The target is the START domain of human StAR-related lipid transfer protein 13.

Target sequence: LEESGATFHTYLNHLIQGLQKEAKEKFKGWVTCSSTDNTDLAFKKVGDGNPLKLWKASVEVEAPPSVVLNRVLRERHLWDEDFVQWKVVETLDRQTEIYQYVLNSMAPHPSRDFVVLRTWKTDLPKGMCTLVSLSVEHEEAQLLGGVRAVVMDSQYLIEPCGSGKSRLTHICRIDLKGHSPEWYSKGFGHLCAAEVARIRNSFQPLIAE

Starting minibinder: MTFAELLVRHLKLQDVERIARKLSEFKKEASEEEWDKLVEAIKRVKDPEDRERLLRAARKAAE

The two are predicted to dock like this:
């Protein structure tokens, strides 16, 4: 960023550290959900006046962290059948961009359009990698999908967990817009769990049969 | 595009309570100069309702 890279990174680093702490927290406020396909799923009430929950889903992946980051960052077409369209709206630096994408994961409801500032790091302590996203307005990001959603918080945290393996956690709070809070409480968690499972499964084409 | 402008573009999409919480966290880490730049970016928001909502949240965060 032009004005103050150190200042921008300081806020983003603080956000990264805060979400990382929540991703690793197992007890304080977190409610574990049953889920399938060997994924972990939990949610937490945030207590800031907005009823949307913070969700986290995690899974072990048969690839090292930088490889998993690249799969999440640049190879979504390999794991997300609902990923229908994307573009980089603006490149801000080597590790930061404004990115737009469209998901059709709520069919028959309208697709969701996301415009996010996203930033990633491959050199975190202990070999971790991360990708953080926040929705932003951008004048050049016209609606490409049905409904513009709002990513309030999103972090993929990718930790080494053995030889050639990673633990991938996606912690997020996303307002998909719509008419039913009940759908959010019952359906959204399953989308989060399915997402991390799809990422994991993209590394197992020879053995999954 | 400056970081203050980007942060304002994110905050505009949220309700007042969440804006105030995020601004409070930012203020804890920011210098007085960085905080002043953010407030100036808020003041340049064209939509009066968005600008007032953001300013109200900024005053709350500064208490």
């Amino acid at each position: 960023l032009e004005e103050s890279g150190a200042t921008f990174h300081t806020y983003l680093n603080h956000l990264i550290q805060g979400l990382q702490k929540e991703a690793k927290e197992k007890f304080k406020g977190w409610v574990t959900c049953s889920s399938t396909d060997n994924t972990d799923l939990a949610f937490k009430k945030v207590g800031d006046g907005n009823p949307l929950k913070l969700w986290k889903a995690s899974v072990e992946v048969e690839a090292p962290p930088s490889v998993v980051l690249n799969r999440v960052l640049r190879e979504r077409h390999l794991w997300d059948e609902d990923f229908v369209q994307w573009k980089v709206v603006e490149t801000l630096d080597r590790q930061t961009e404004i990115y737009q994408y469209v998901l059709n994961s709520m069919a028959p409801h309208p697709s969701r359009d996301f415009v996010v500032l996203r930033t990633w790091k491959t050199d975190l302590p202990k070999g971790m990698c991360t990708l953080v996203s926040l929705s932003v307005e951008h004048e050049e990001a016209q609606l490409l999908g049905g409904v513009r959603a709002v990513v309030m918080d999103s972090q993929y945290l990718i930790e080494p967990c053995g030889s050639g393996k990673s633990r991938l956690t996606h912690i997020c709070r996303i307002d998909l817009k719509g008419h039913s809070p009940e759908w959010y409480s019952k359906g959204f968690g399953h989308l989060c769990a399915a997402e991390v499972a799809r990422i994991r499964n993209s590394f197992q084409p020879l053995i999954a049969e | 595009m400056t970081f203050a402008e980007l942060l304002v573009r994110h905050l505009k999409l949220q309700d007042v309570e969440r804006i105030a919480r995020k601004l409070s966290e930012f203020k804890k880490e920011a210098s007085e100069e960085e905080w002043d730049k953010l407030v100036e970016a808020i003041k340049r928001v064209k939509d009066p309702e968005d600008r007032e909502r953001l300013l109200r949240a900024a005053r709350k965060a500064a208490e």

All structures and outcomes here are computed predictions, not measurements, and real binding may differ.

The first trial makes Arg9His/Lys22Asn in the starting binder, the initial template. Arg9 hydrogen-bonds to the backbone of target Glu137 and forms a salt bridge with Glu139, while Lys22 engages target Met152 and Asp153. When the pair is introduced, predicted binding is greatly weakened. The model cannot place the binder reliably. Losing two cations that face acidic residues is a plausible cause, although their effects cannot be separated.

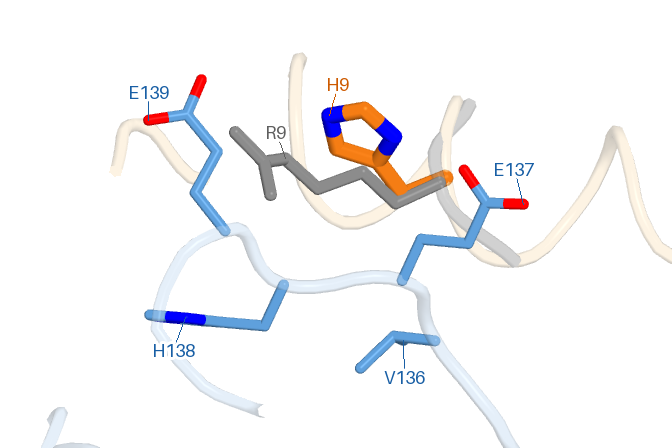
Arg9His beside target Val136, Glu137, His138 and Glu139, with the old side chain gray, the new one orange and target residues blue. These views use one predicted model apiece and draw its polar contacts as dashes; the text goes by what most predictions agree on, which may be fewer bonds.

Asp15His/Glu17Lys replaces a loop aspartate hydrogen-bonded to target Asn50 and a helix 2 glutamate that grazes target Asp48. Following these substitutions, the target is expected to be bound about as well as by the template, which is retained. His15 lies against target Gly49 and Lys17 against Asp48, suggesting that this edge accepts alternative contacts.

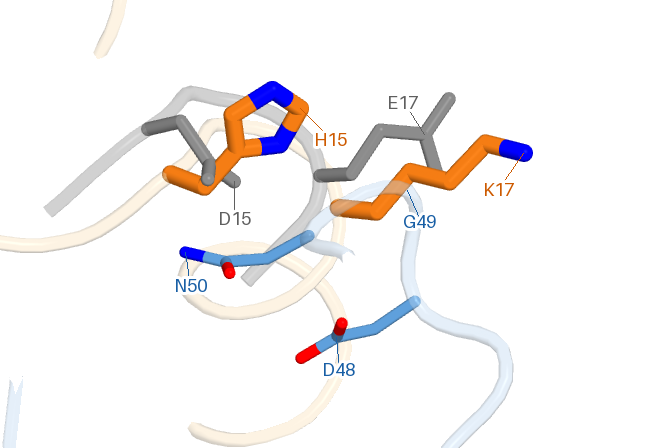
Asp15His/Glu17Lys with target Asp48, Gly49 and Asn50.

Arg9Tyr/Lys37Arg alters the helix 1 arginine that holds target Glu137 and Glu139, and a helix 3 lysine paired with target Glu3. By the model's reckoning, the variant is a much weaker binder than the template. No dependable complex emerges. Since position 37 keeps its charge, suspicion falls on Tyr9, which cannot form arginine's salt bridge.

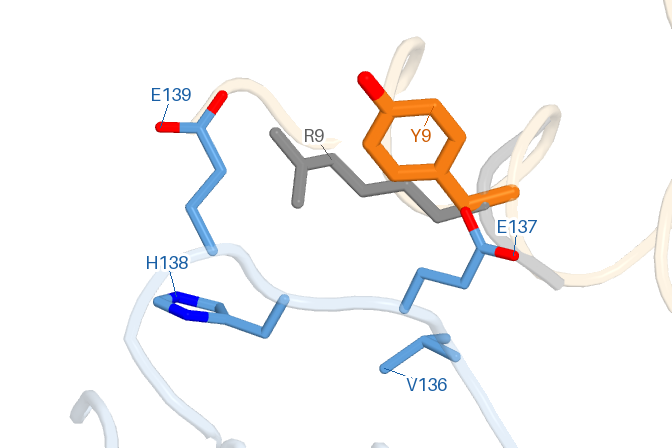
Arg9Tyr with target residues Val136 to Glu139.

Phe3Ile/Asp15Lys removes a helix 1 ring resting on target Thr7 and Phe8, along with the aspartate bonded to target Asn50. With these substitutions, modelled binding is sharply weakened. The binder's position becomes uncertain, so contacts cannot show whether ring loss or charge reversal is responsible.

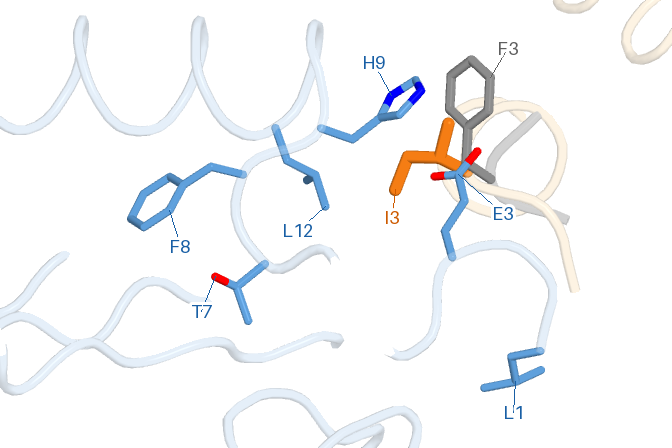
Phe3Ile with target residues including Thr7, Phe8 and Leu12.

Phe3Leu/Glu25Ser replaces the same ring and a helix 2 glutamate just within reach of target His14. The target is predicted to be bound less well than by the template. Leu3 still meets target Thr7 and Phe8, and Ser25 hydrogen-bonds to target His14. Leucine may cover this helical surface less effectively than a broad aromatic ring.

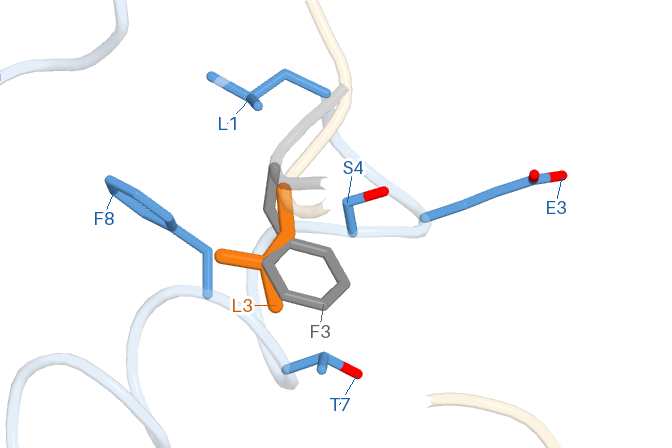
Phe3Leu with target residues including Ser4, Thr7 and Phe8.

Leu6Trp/Arg9His changes two helix 1 residues, the leucine against target Leu92 and the arginine at target Glu137 and Glu139. The model rates this variant a far weaker binder than the template. It finds no reliable arrangement. Tryptophan may crowd the interface, but His9 also appears in the first trial and could suffice to explain the loss.

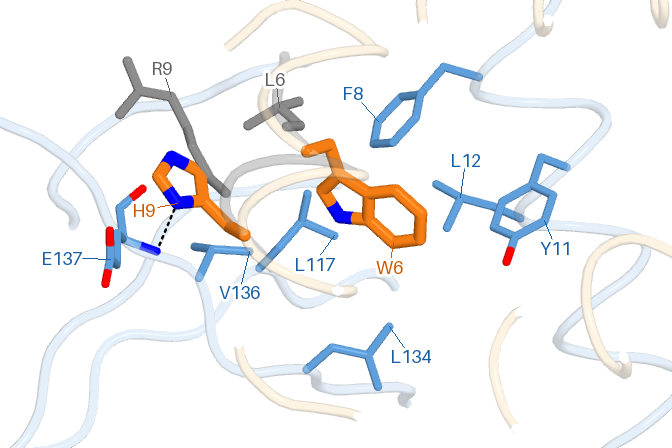
Leu6Trp/Arg9His with target residues including Phe8, Leu117, Val136 and Glu137.

Met1Tyr/Phe3Val replaces the terminal methionine, which brushes target Glu90, Ile98 and His138, and the ring on target Thr7 and Phe8. When both enter the template, predicted binding is weakened. Tyr1 settles against all three neighbours and adds hydrogen bonds, while Val3 touches target Ser4, Thr7 and Phe8. These gains may not offset the smaller side chain at position 3 and a lost backbone hydrogen bond between Arg9 and target Glu137.

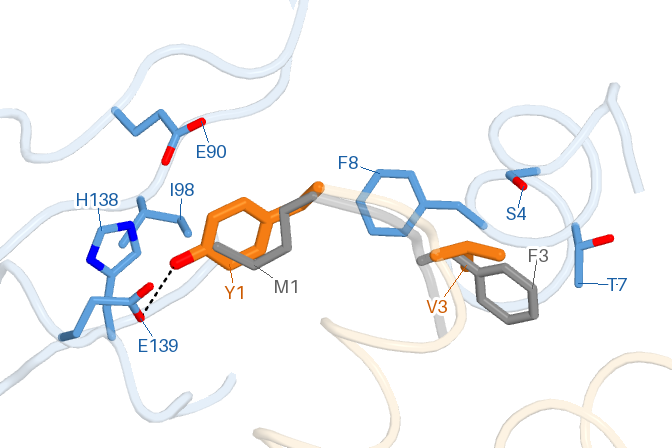
Met1Tyr/Phe3Val with target residues including Thr7, Phe8, Glu90, Ile98 and His138.

Glu17Gly/Arg21Thr shortens two helix 2 residues that skim target Asp48, with Arg21 also near target Val46. Following this change, the target is expected to be bound better, and the variant becomes the template. Both new residues have only marginal contact with Asp48, so the contacts do not explain the gain.

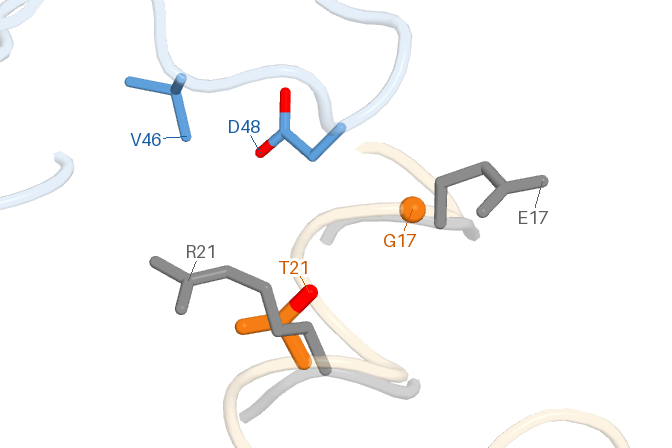
Glu17Gly/Arg21Thr with target Val46 and Asp48.

Arg9Lys/Lys22Ile/Lys37Glu changes three cations: Arg9 on the target loop from Val136 to Glu139, Lys22 at target Met152 and Asp153, and Lys37, now scarcely reaching target Glu3. By the model's reckoning, the variant binds about as well as the template, which stays. Lys9 keeps the backbone-to-backbone bond with target Glu137 but lacks the salt bridge. Ile22 meets target Tyr11, and Glu37 sits near the like-charged target Glu3. A long, flexible cation thus seems tolerable at position 9.

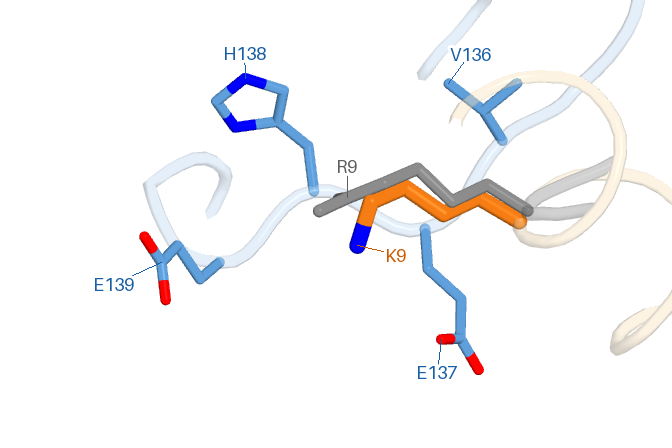
Arg9Lys with target residues Val136 to Glu139.

Phe3Met/Arg9Lys/Gln14Tyr alters the ring now on target Phe8 and Tyr11, the same arginine, and a loop glutamine at the fringe of target Val150 and Met152. When these are introduced, computed binding is weakened. Met3 touches target Ser4, Gly5 and Phe8 but not Tyr11. Lys9 pairs with target Glu137 and Glu139, and Tyr14 covers target Val150 and Met152. As lysine is tolerated in the preceding trial, ring loss at position 3 is again a likely contributor.

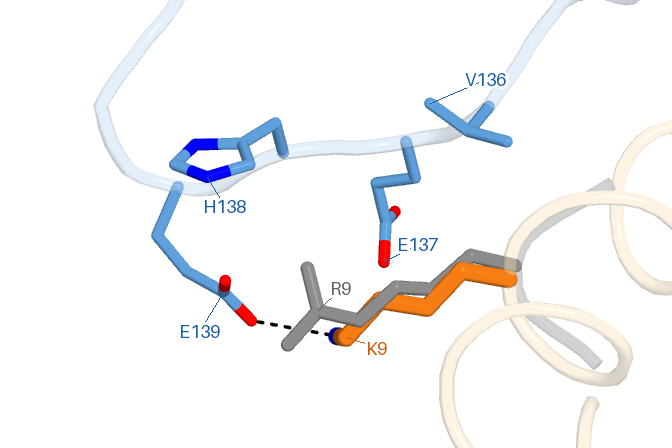
Arg9Lys beside target Val136, Glu137, His138 and Glu139.

Phe3Tyr/His10Tyr/Asp15Gly changes the ring on target Phe8 and Tyr11, a helix 1 histidine contacting target Leu134, Ser135 and Met152, and the aspartate bonded to target Asn50. Afterwards the target is predicted to be bound better, and all three substitutions join the template. Tyr3 additionally reaches target Leu12, Tyr10 lies on target Leu15 and Leu134, and Gly15 has no lasting contact. The larger aromatics may cover more nonpolar surface, although no single substitution can be credited.

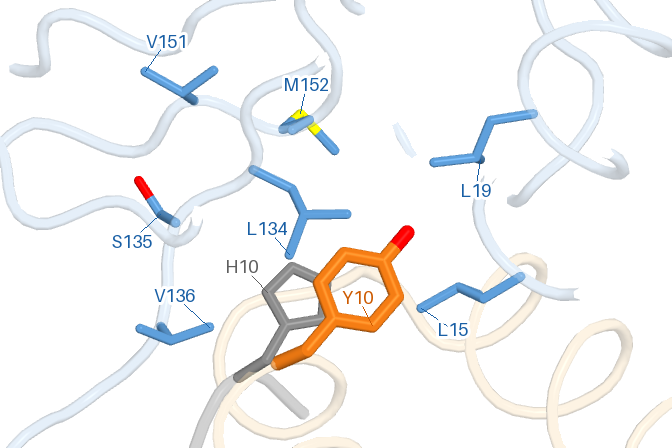
His10Tyr with target residues including Leu15, Leu134, Ser135 and Met152.

Tyr3Phe/Leu6Ile removes the hydroxyl from the ring on target Phe8, Tyr11 and Leu12, and reshapes the leucine now against target Leu117. The model makes this variant a much weaker binder than the template. Phe3 trades target Leu12 for Thr7, Ile6 meets target Phe8 and Leu117, and Arg9 loses its hydrogen bonds to target Glu137. Together, two conservative substitutions may shift helix 1 enough to loosen its hold on the acidic loop.

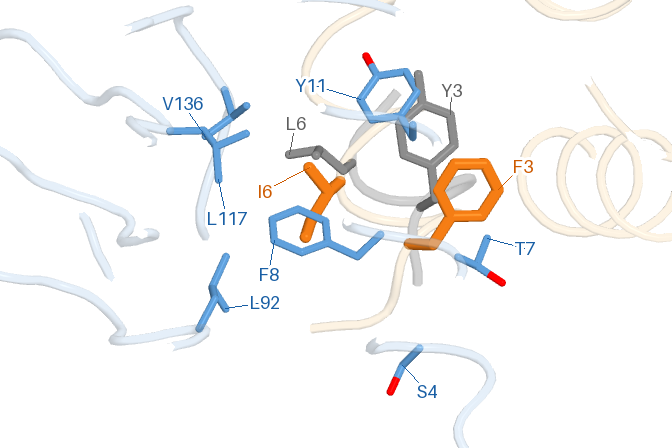
Tyr3Phe/Leu6Ile with target residues including Thr7, Phe8, Tyr11, Leu92 and Leu117.

Tyr3Trp/Tyr10Phe varies the tyrosine on target Phe8, Tyr11 and Leu12 and the one on target Leu15 and Leu134. With this pair, predicted binding is essentially unchanged, and the template stands. Trp3 rests on target Thr7, Phe8 and Tyr11, while Phe10 keeps both leucine contacts. Ring packing appears to matter more here than either hydroxyl.

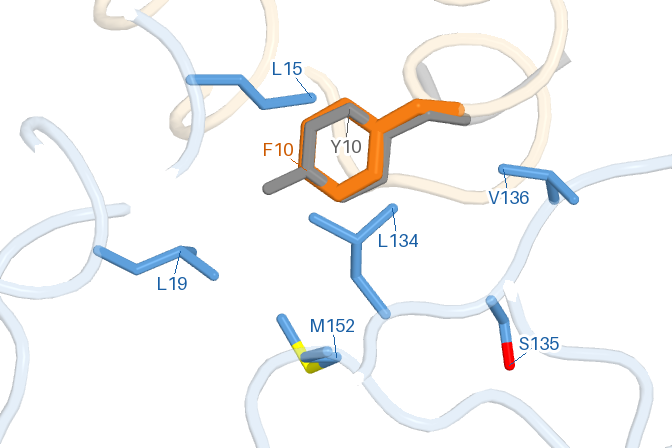
Tyr10Phe with target residues including Leu15, Leu19, Leu134 and Met152.

Lys22Ile/Glu34Asp replaces a lysine now lying against target Leu15 and a helix 3 glutamate against target Tyr11. Following these substitutions, the target is expected to be bound slightly better, and the variant becomes the template. Ile22 has no persistent partner, whereas Asp34 hydrogen-bonds to target Thr10 and makes a backbone hydrogen bond with Tyr11. Those bonds may account for the small gain, but Asp34 is not tested alone.

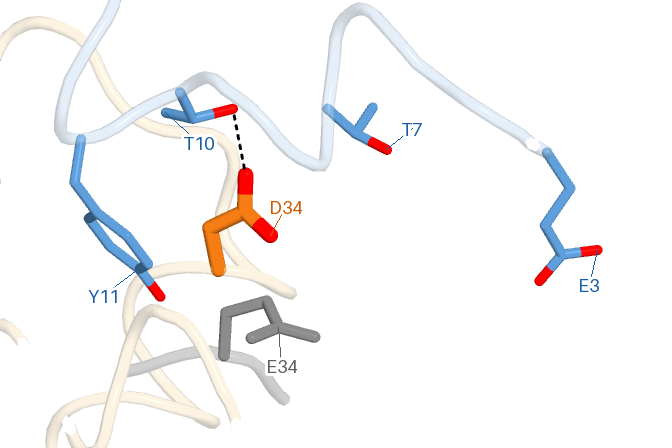
Glu34Asp with target Glu3, Thr7, Thr10 and Tyr11.

Tyr10Glu/Arg18Asn/Ala30Leu changes the ring on target Leu134 and Met152, a helix 2 arginine engaging target Asp48 and Met152, and a loop alanine without stable target contact. By the model's reckoning, the variant is a far weaker binder, and it is set aside. No trustworthy placement is found. Glutamate probably suits the nonpolar patch poorly, and asparagine cannot replace the salt bridge to Asp48; either could contribute.

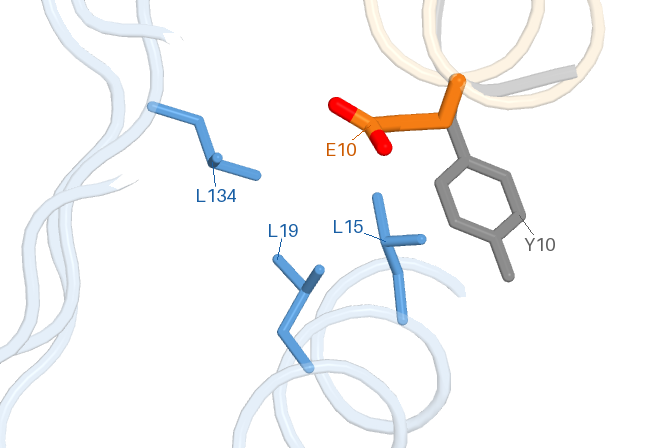
Tyr10Glu with target Leu15, Leu19 and Leu134, the template superimposed on the variant's pose.

The best design carries Phe3Tyr/His10Tyr/Asp15Gly/Glu17Gly/Arg21Thr/Lys22Ile/Glu34Asp. It is predicted to bind far better than the starting binder, with a confidently modelled interface.

Final sequence: MTYAELLVRYLKLQGVGRIATILSEFKKEASEEDWDKLVEAIKRVKDPEDRERLLRAARKAAE

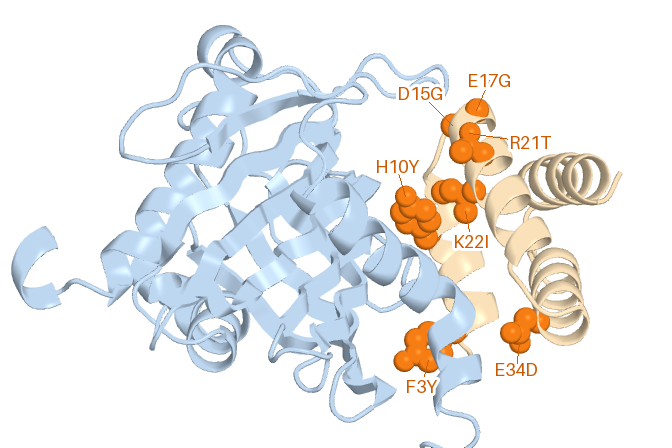
The final complex, with the target pale blue, the binder pale orange and side chains that differ from the start as orange spheres.

The predictions favor a binder whose first helix combines nonpolar packing with positive charge. Position 3 prefers an aromatic, particularly tyrosine or tryptophan, against target Phe8 and Tyr11; the final Tyr3 also reaches target Leu12 and hydrogen-bonds to Asp93. Position 10 suits tyrosine or phenylalanine over target Leu134, and Leu6 fits against target Leu92 and Leu117. Position 9 favors arginine, with lysine apparently tolerated, at target Glu137 and Glu139. Beyond this helix, Arg18 holds target Asp48 and Met152, and Asp34 bonds to target Thr10, while binder positions 15, 17, 21 and 22 need no charge.

The predictions disfavor nonaromatic side chains at position 3, tryptophan or isoleucine at 6, rings at 9, and an acid at 10 combined with loss of Arg18. Each preference is inferred from substitutions made in combination.